The target is an N-acetyltransferase domain-containing protein from Roseivirga.

Target sequence: MITITKASAEDYAEIHQMILDFATFQKTPEKVSITLEDMKANIDDFKSLIIRDGEQAVGFATYYFGFSSWSGRHLFLDDLYLETDYRRQGLGERIMDTLETIANDHKCKSMRWLVSKWNDPAIAFYKKRGAEIDQTELTCMLKLS

Starting minibinder sequence: MITIRIDIEFDDDGRPKVHVTASADDLFIFVDVEQSLPTVPPVTITIEIDDDDDDDEYEYEYDFPGGLRVRVRVRLN

Predicted structure:
Amino acid sequence: MITITKASAEDYAEIHQMILDFATFQKTPEKVSITLEDMKANIDDFKSLIIRDGEQAVGFATYYFGFSSWSGRHLFLDDLYLETDYRRQGLGERIMDTLETIANDHKCKSMRWLVSKWNDPAIAFYKKRGAEIDQTELTCMLKLS
Amino acid sequence: MITIRIDIEFDDDGRPKVHVTASADDLFIFVDVEQSLPTVPPVTITIEIDDDDDDDEYEYEYDFPGGLRVRVRVRLN
């Protein structure tokens, strides 16, 4: 039995550990600067879903809301993670369906996220769902601290 | 017949904690809890689904005292 729920503060320790494990698997654990205390202190801005198989956490999604001056309110999908044994079983589609429901409830006009341009399986998955891939604009980041 | 039980409690910060049990394993269940007041009593929801139906997705909405609303979406796999 797979459940998808909005995370409570009690779930944050498991989500934070999955974030660290994901970054470690990608060999970039030093890029994770958020602490569990940061997550707990910023729950109005840091939104997450937890995916469980029974009691076991098997994935998460993180998101936030923004407002574009041209296109209005949107849900930004920050991370979507599933444990290896739970991939390619339709769970990615269920999580995206859940995020669309949340976005619609918040009167969003779109959902936005990033995908690595060399991640062909993810790009195909998003295109099958009807997402448009914009290759004409770049994301700029200025580190402030 | 599929039976789903959803138990909702609230932590010290007033955030919902959701625990789900079911009589079947091939289910995807989304539970969304919305509340207007900072404190509400715990609730239990029981859902029965006739799996002889042609539908593979079910949506339920429950309103409780104190402005507590619970939405449940169930997909049979």

All structures and binding effects described here, however plausible, are computed rather than measured.

## Mutant 1: positions 22, 30 and 71

The mutant with aspartate in place of Ala22, threonine in place of Phe30 and lysine in place of Arg71 is predicted to bind more weakly than the incumbent, here the starting design. It has no reliable pose. In the incumbent, Ala22 grazes the target's Met1, Phe30 packs against its Ile4, Thr98 and Ile102, and Arg71 forms a salt bridge with its Asp105. Threonine may be too small for that largely nonpolar patch, although no swap is tested alone.

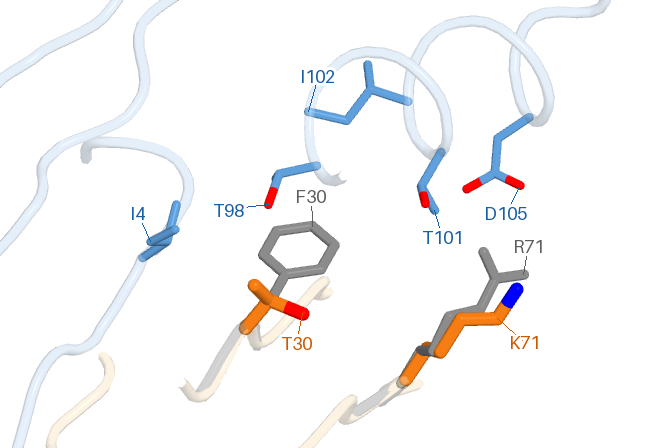
Thr30 and Lys71, laid onto the incumbent's pose near the target's Ile4, Ile102 and Asp105, with old side chains gray, new ones orange and target residues blue. Throughout, dashed lines are the polar contacts of just the one model drawn; the text goes by what most predictions agree on, which may be fewer bonds.

## Mutant 2: positions 20, 25, 28 and 71

With alanine in place of Val20, tyrosine in place of both Asp25 and Phe28, and lysine in place of Arg71, predicted binding is looser. The model cannot place this mutant with confidence. Alanine may forfeit Val20's packing on the target's Met1 and Thr3, while tyrosine adds a hydroxyl to a ring lying against the target's Ile2, Leu91 and Arg94.

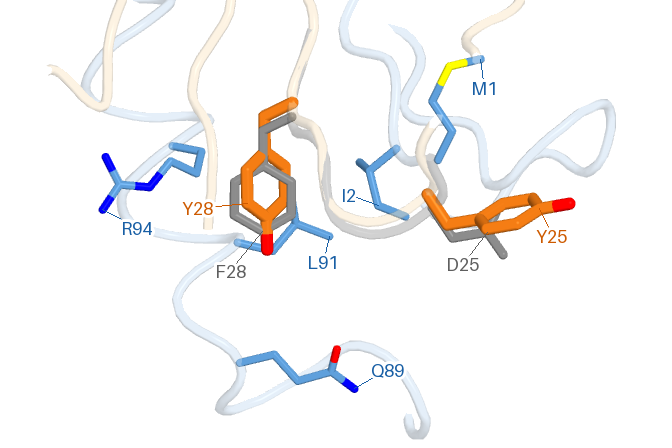
Tyrosines at binder positions 25 and 28, with the target's Met1, Ile2, Leu91 and Arg94.

## Mutant 3: positions 32 and 75

Swap in leucine for Asp32 and asparagine for Arg75, and the binder is expected to bind much like the incumbent. Leu32 gives up a salt bridge to the target's Lys6, but escapes the like charge of its Asp105 and packs on its Ile102. Asn75 replaces a close approach of positive charges with a hydrogen bond to the target's Arg94. Gains and losses may cancel.

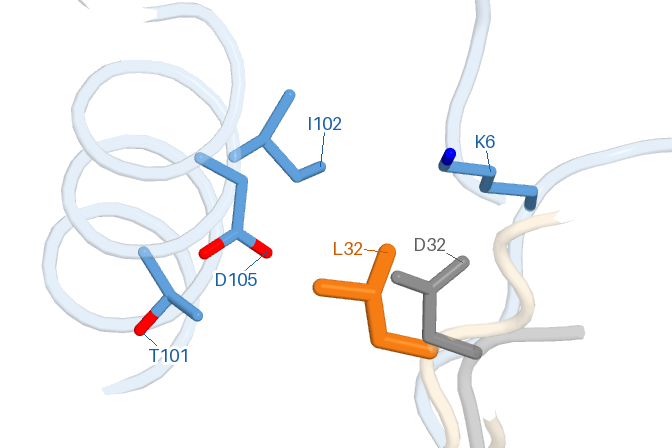
Leucine in place of Asp32, near the target's Lys6, Ile102 and Asp105.

## Mutant 4: positions 28 and 73

The computed effect of isoleucine in place of Phe28 and proline in place of Arg73 is a decrease in binding. No dependable pose emerges. Proline cannot reproduce Arg73's hydrogen bond to the target's Thr101 and, lacking an amide hydrogen, may disrupt the binder's sixth strand. Isoleucine's contribution cannot be separated from this.

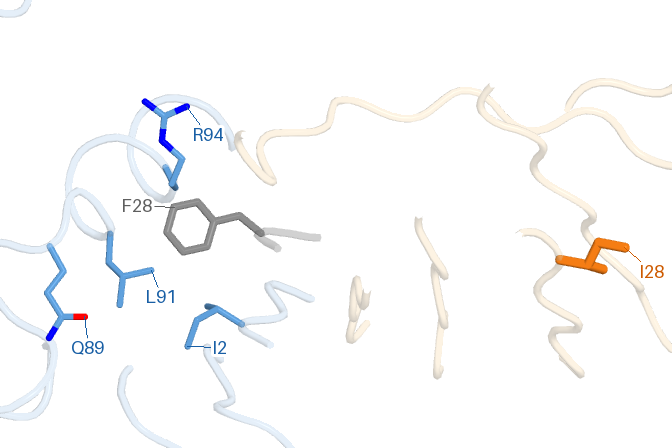
Isoleucine in place of Phe28, laid onto the incumbent's pose near the target's Ile2, Leu91 and Arg94.

## Mutant 5: positions 15, 17, 75 and 76

Should the binder carry tyrosine in place of both Arg15 and Arg75, arginine in place of Lys17 and isoleucine in place of Leu76, its predicted affinity rises. This mutant becomes the incumbent. Tyr15 keeps the packing on the target's Ile43, Arg17 keeps the salt bridge to its Glu10, and Ile76 makes no steady contact. Tyr75 packs on the target's Arg94 without opposing its charge, a plausible but unisolated benefit. The binder's Asp11, however, now lies near the like-charged Glu10.

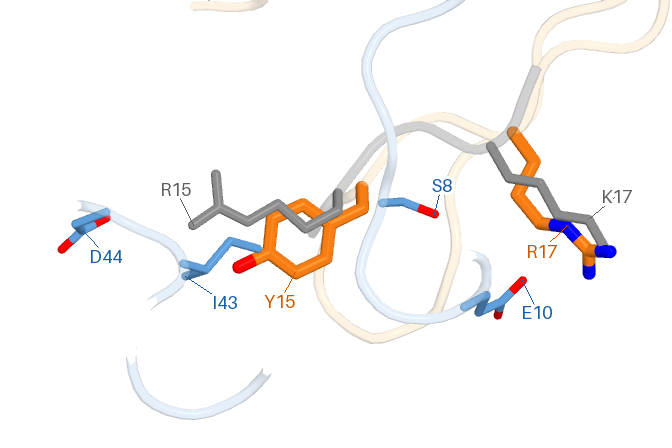
Tyr15 and Arg17 of the binder, with the target's Glu10 and Ile43.

## Mutant 6: positions 27 and 29

The mutant with alanine in place of Leu27 and threonine in place of Ile29 is predicted to be a far weaker binder. Its placement is uncertain. Both positions lie in the binder's third strand, whose backbone hydrogen-bonds to the target's Ile2 and Ile4, and Ile29 also packs on the target's Met1. Large nonpolar side chains may be needed to support this strand pairing.

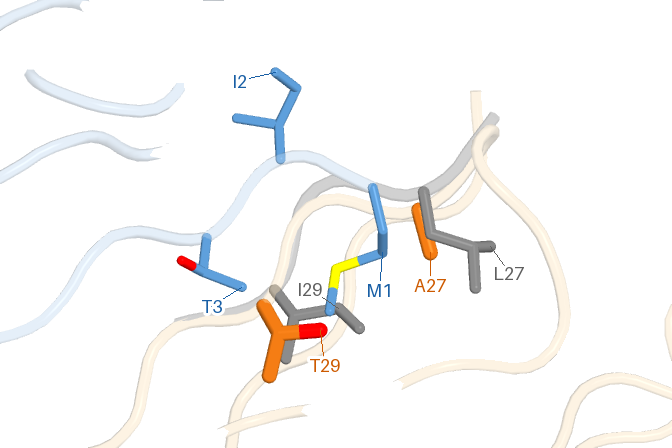
Ala27 and Thr29 of the binder, beside the target's Met1, Ile2 and Thr3.

## Mutant 7: positions 15 and 24

With methionine in place of Tyr15 and serine in place of Ala24, predicted binding is about the same as the incumbent's. Met15 packs on the target's Ser8 instead of its Ile43, and Ser24, in a loop, only brushes the target's Met1, as alanine does. An aromatic ring seems dispensable at position 15.

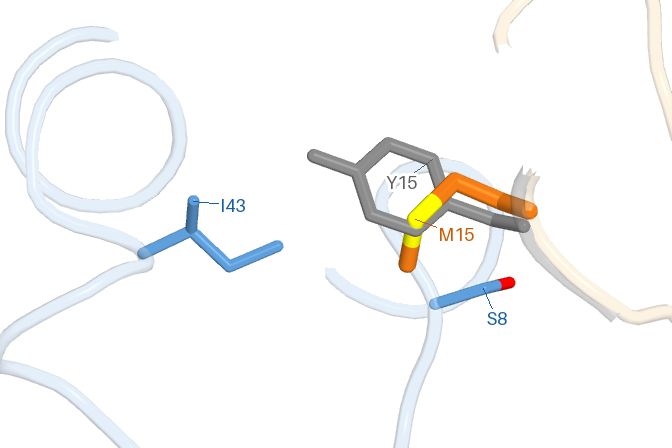
Methionine in place of Tyr15, with the target's Ser8 and Ile43.

## Mutant 8: positions 29 and 73

Swap in leucine for both Ile29 and Arg73, and the modelled binder ends up stronger, becoming the new incumbent. Leu29 preserves the packing on the target's Met1 and both backbone hydrogen bonds. Leu73 loses the hydrogen bond to the target's Thr101 and scarcely reaches it, while the binder's Tyr15 gains packing on the target's Ser8 and Ala9. The contacts at the swapped positions do not explain the gain.

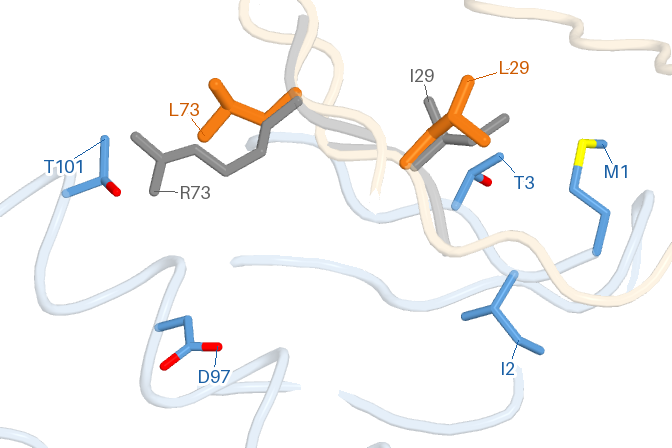
Leucines at binder positions 29 and 73, with the target's Met1, Ile2 and Thr101.

## Mutant 9: positions 27, 29, 75 and 77

The computed effect of alanine in place of both Leu27 and Leu29, with arginine in place of both Tyr75 and Asn77, is a large decrease in binding. The mutant has no trustworthy pose. The alanines remove nonpolar bulk from the pairing strand, and the arginines put two positive charges at positions neighbouring the target's Arg94. Either could contribute.

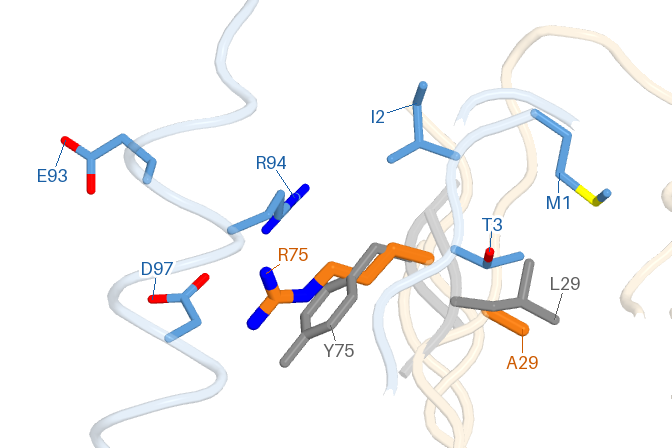
Ala29 and Arg75, laid onto the incumbent's pose near the target's Met1, Ile2 and Arg94.

## Mutant 10: position 28

Should the binder carry alanine in place of Phe28, its affinity is predicted to rise. This single swap is carried forward. The ring packs on the target's Ile2, Ile4, Leu91 and Arg94, whereas alanine touches only Ile2. Elsewhere, the binder's Leu27 gains packing on the target's Met1, Phe30 on its Lys6, and Asp56 gains a salt bridge to its Arg94. Tyr15's contact with the target's Ile43 and Asp25's backbone hydrogen bond to its Met1 are lost. Removing the bulky ring perhaps lets the binder settle into a better fit.

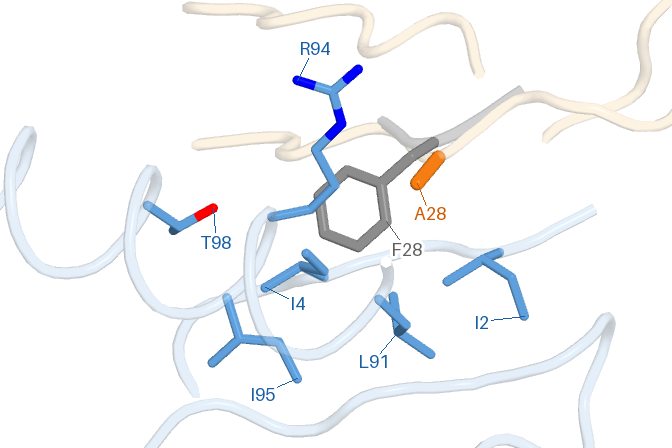
Alanine in place of Phe28, with the target's Ile2, Ile4, Leu91 and Arg94.

## Mutant 11: positions 15, 71 and 75

The mutant with arginine in place of both Tyr15 and Tyr75 and glutamine in place of Arg71 is predicted to bind far more weakly. Its pose is unresolved. Neutral glutamine cannot keep the salt bridge to the target's Asp105. Tyr75, which now packs on the target's Arg94 and Asp97 and hydrogen-bonds to its Thr98, also gives way to a positive charge. Both arginines occur in the starting design, so neither inherently rules out a pose.

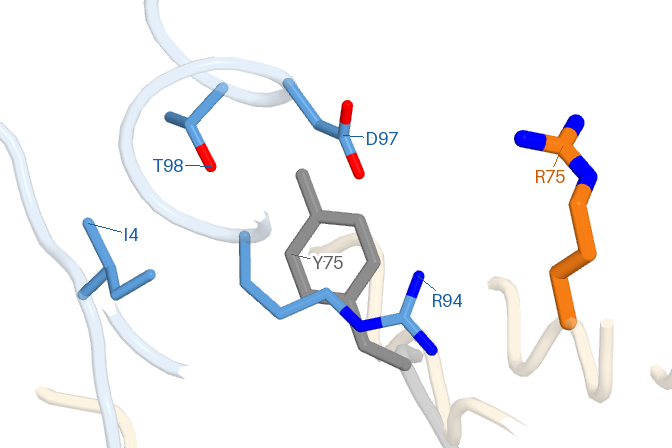
Arginine in place of Tyr75, laid onto the incumbent's pose near the target's Arg94, Asp97 and Thr98.

## Mutant 12: positions 27, 29 and 75

With proline in place of Leu27, alanine in place of Leu29 and arginine in place of Tyr75, predicted binding is far looser. No convincing pose is found. Both leucines pack on the target's Met1, and proline probably also distorts the backbone that pairs with the target's Ile2. The loss of Tyr75 again confounds the comparison.

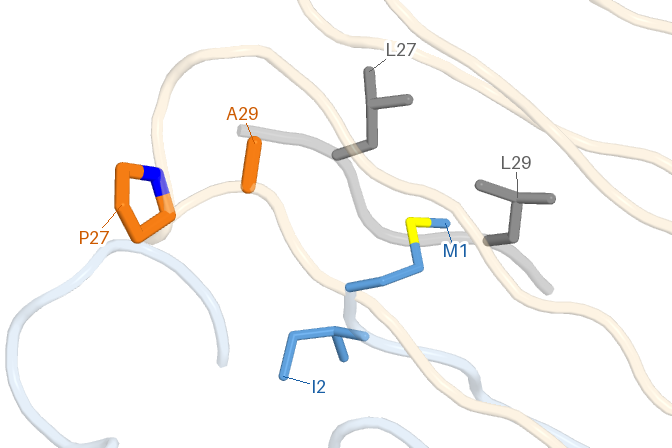
Pro27 and Ala29, laid onto the incumbent's pose beside the target's Met1 and Ile2.

## Mutant 13: positions 11, 13 and 56

Swap in serine for Asp11, glutamine for Asp13 and threonine for Asp56, and the binder is predicted to end up stronger. All three swaps pass into the incumbent. Ser11, in the first strand, turns a like-charge encounter with the target's Glu10 into a hydrogen bond. Gln13 has no steady contact, and Thr56 surrenders the salt bridge to the target's Arg94. Relief of repulsion at Glu10 is a likely explanation, though it is not isolated.

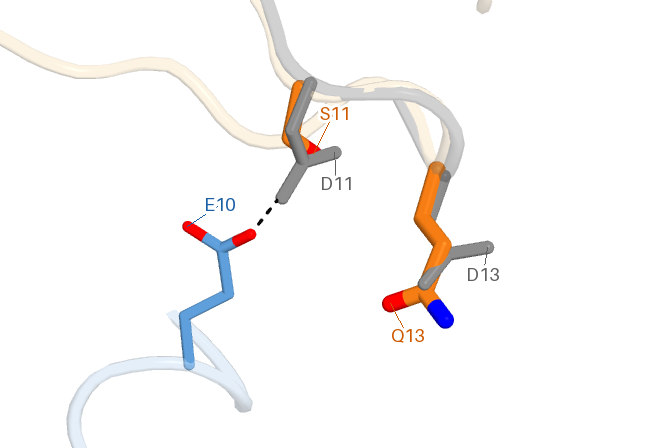
Ser11 and Gln13 of the binder, with the target's Glu10.

## Mutant 14: positions 18, 30, 73 and 75

The computed effect of asparagine in place of Val18, leucine in place of Phe30, phenylalanine in place of Leu73 and lysine in place of Tyr75 is a large decrease in binding. The model gives no reliable placement. All four incumbent residues pack on the target, Val18 on its Thr5 and Leu73 by now on its Thr101. Leucine may underfill Phe30's site and lysine may repel the target's Arg94, but the causes cannot be separated.

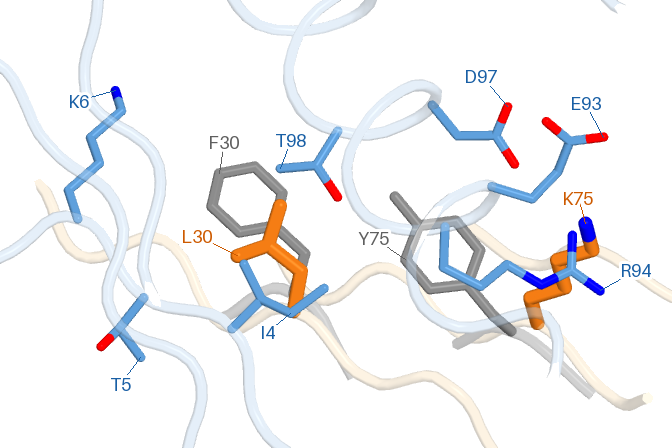
Leu30 and Lys75, laid onto the incumbent's pose near the target's Ile4, Lys6, Arg94 and Thr98.

## Mutant 15: position 51

Should the binder carry proline in place of Asp51, its predicted affinity holds steady. Neither residue makes a lasting contact with the target, and this loop apparently tolerates proline's rigidity.

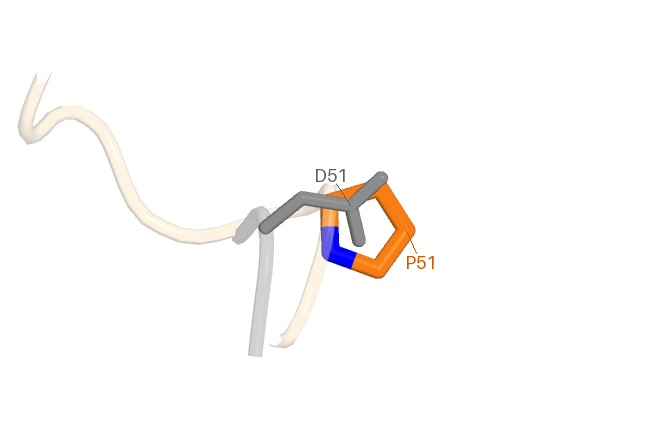
Proline in place of Asp51, with no target residue close enough to draw.

## Mutant 16: positions 12, 51 and 63

The mutant with glutamate in place of both Asp12 and Asp63 and proline in place of Asp51 is predicted to bind about as well as the incumbent. None of these positions steadily engages the target, and both glutamates conserve the charge.

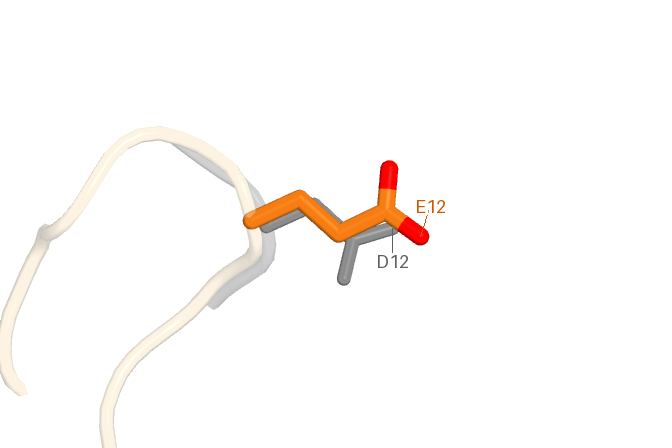
Glutamate in place of Asp12, with no target residue in drawing range.

## Mutant 17: positions 40 and 63

With leucine in place of Val40 and glutamate in place of Asp63, predicted binding is essentially unchanged. These conservative swaps, in a loop and the fifth strand respectively, neither make nor break a steady target contact.

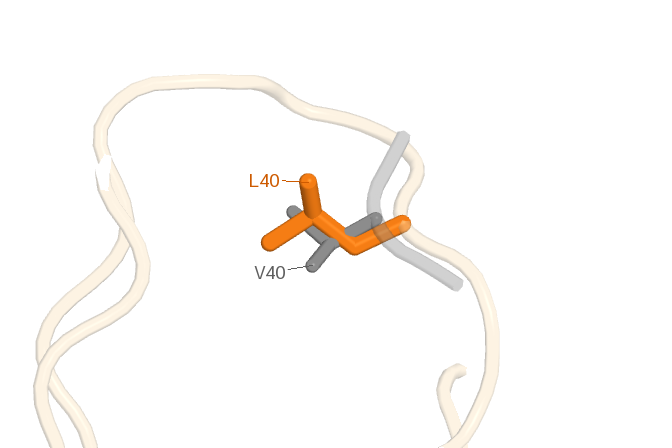
Leucine in place of Val40, with no target residue near enough to show.

## Mutant 18: positions 36 and 39

Swap in glutamate for Ser36 and asparagine for Thr39, and the modelled binder ends up weaker. Neither loop position holds a target contact before or after, so the contacts leave the loss unexplained.

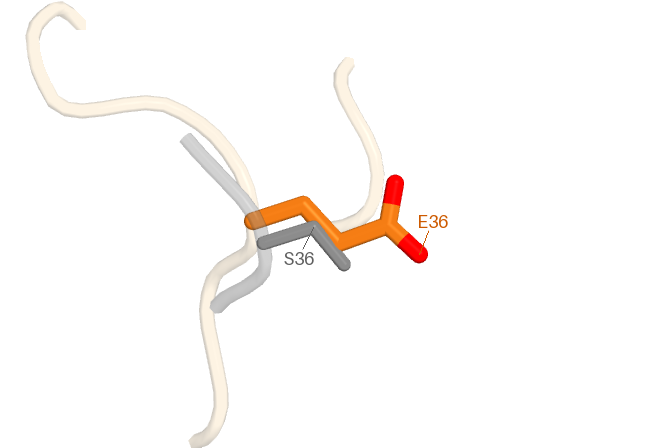
Glutamate in place of Ser36, with no target residue close enough to draw.

## The final design

The best design is mutant 13, which accumulates the swaps of mutants 5, 8, 10 and 13. It has a confidently modelled interface and is predicted to bind far better than the starting design.

Final sequence: MITIRIDIEFSDQGYPRVHVTASADDLALFVDVEQSLPTVPPVTITIEIDDDDDDTEYEYEYDFPGGLRVRVLVYIN

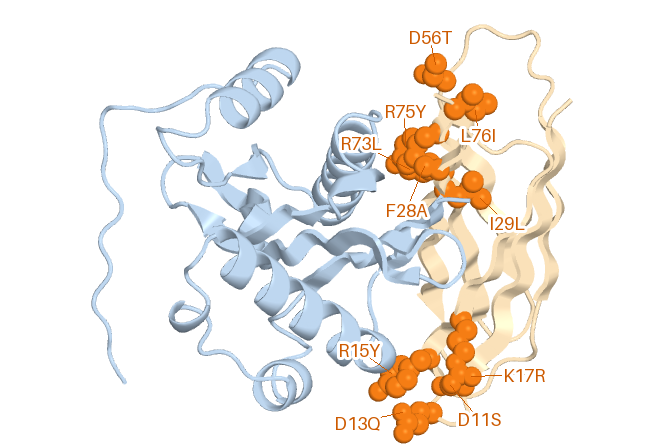
The final complex, with the target pale blue, the binder pale orange and side chains that differ from the start as orange spheres.

The predictions favor a binder whose third strand pairs with the target's Ile2 and Ile4 through the backbone of positions 29 and 31. Its side chains are best as leucines at 27 and 29 against the target's Met1, a small alanine at 28, and phenylalanine at 30 against the target's Ile4, Lys6, Thr98 and Ile102. Binder valines 18 and 20 add packing on the target's Thr5, Met1 and Thr3.

Along the target's helix, the favored design sets Tyr75 against Arg94, Asp97 and Thr98, Leu73 against Thr101, and Arg71 opposite Asp105. The target's Glu10 is met by the binder's Arg17 and neutral Ser11, with Tyr15 packing alongside.

The predictions disfavor shrinking positions 27, 29 or 30, introducing proline into interface strands, and placing like charges beside the target's Arg94 or Glu10. These cautions rest on combined swaps, whereas the predicted benefit of alanine at 28 is established on its own.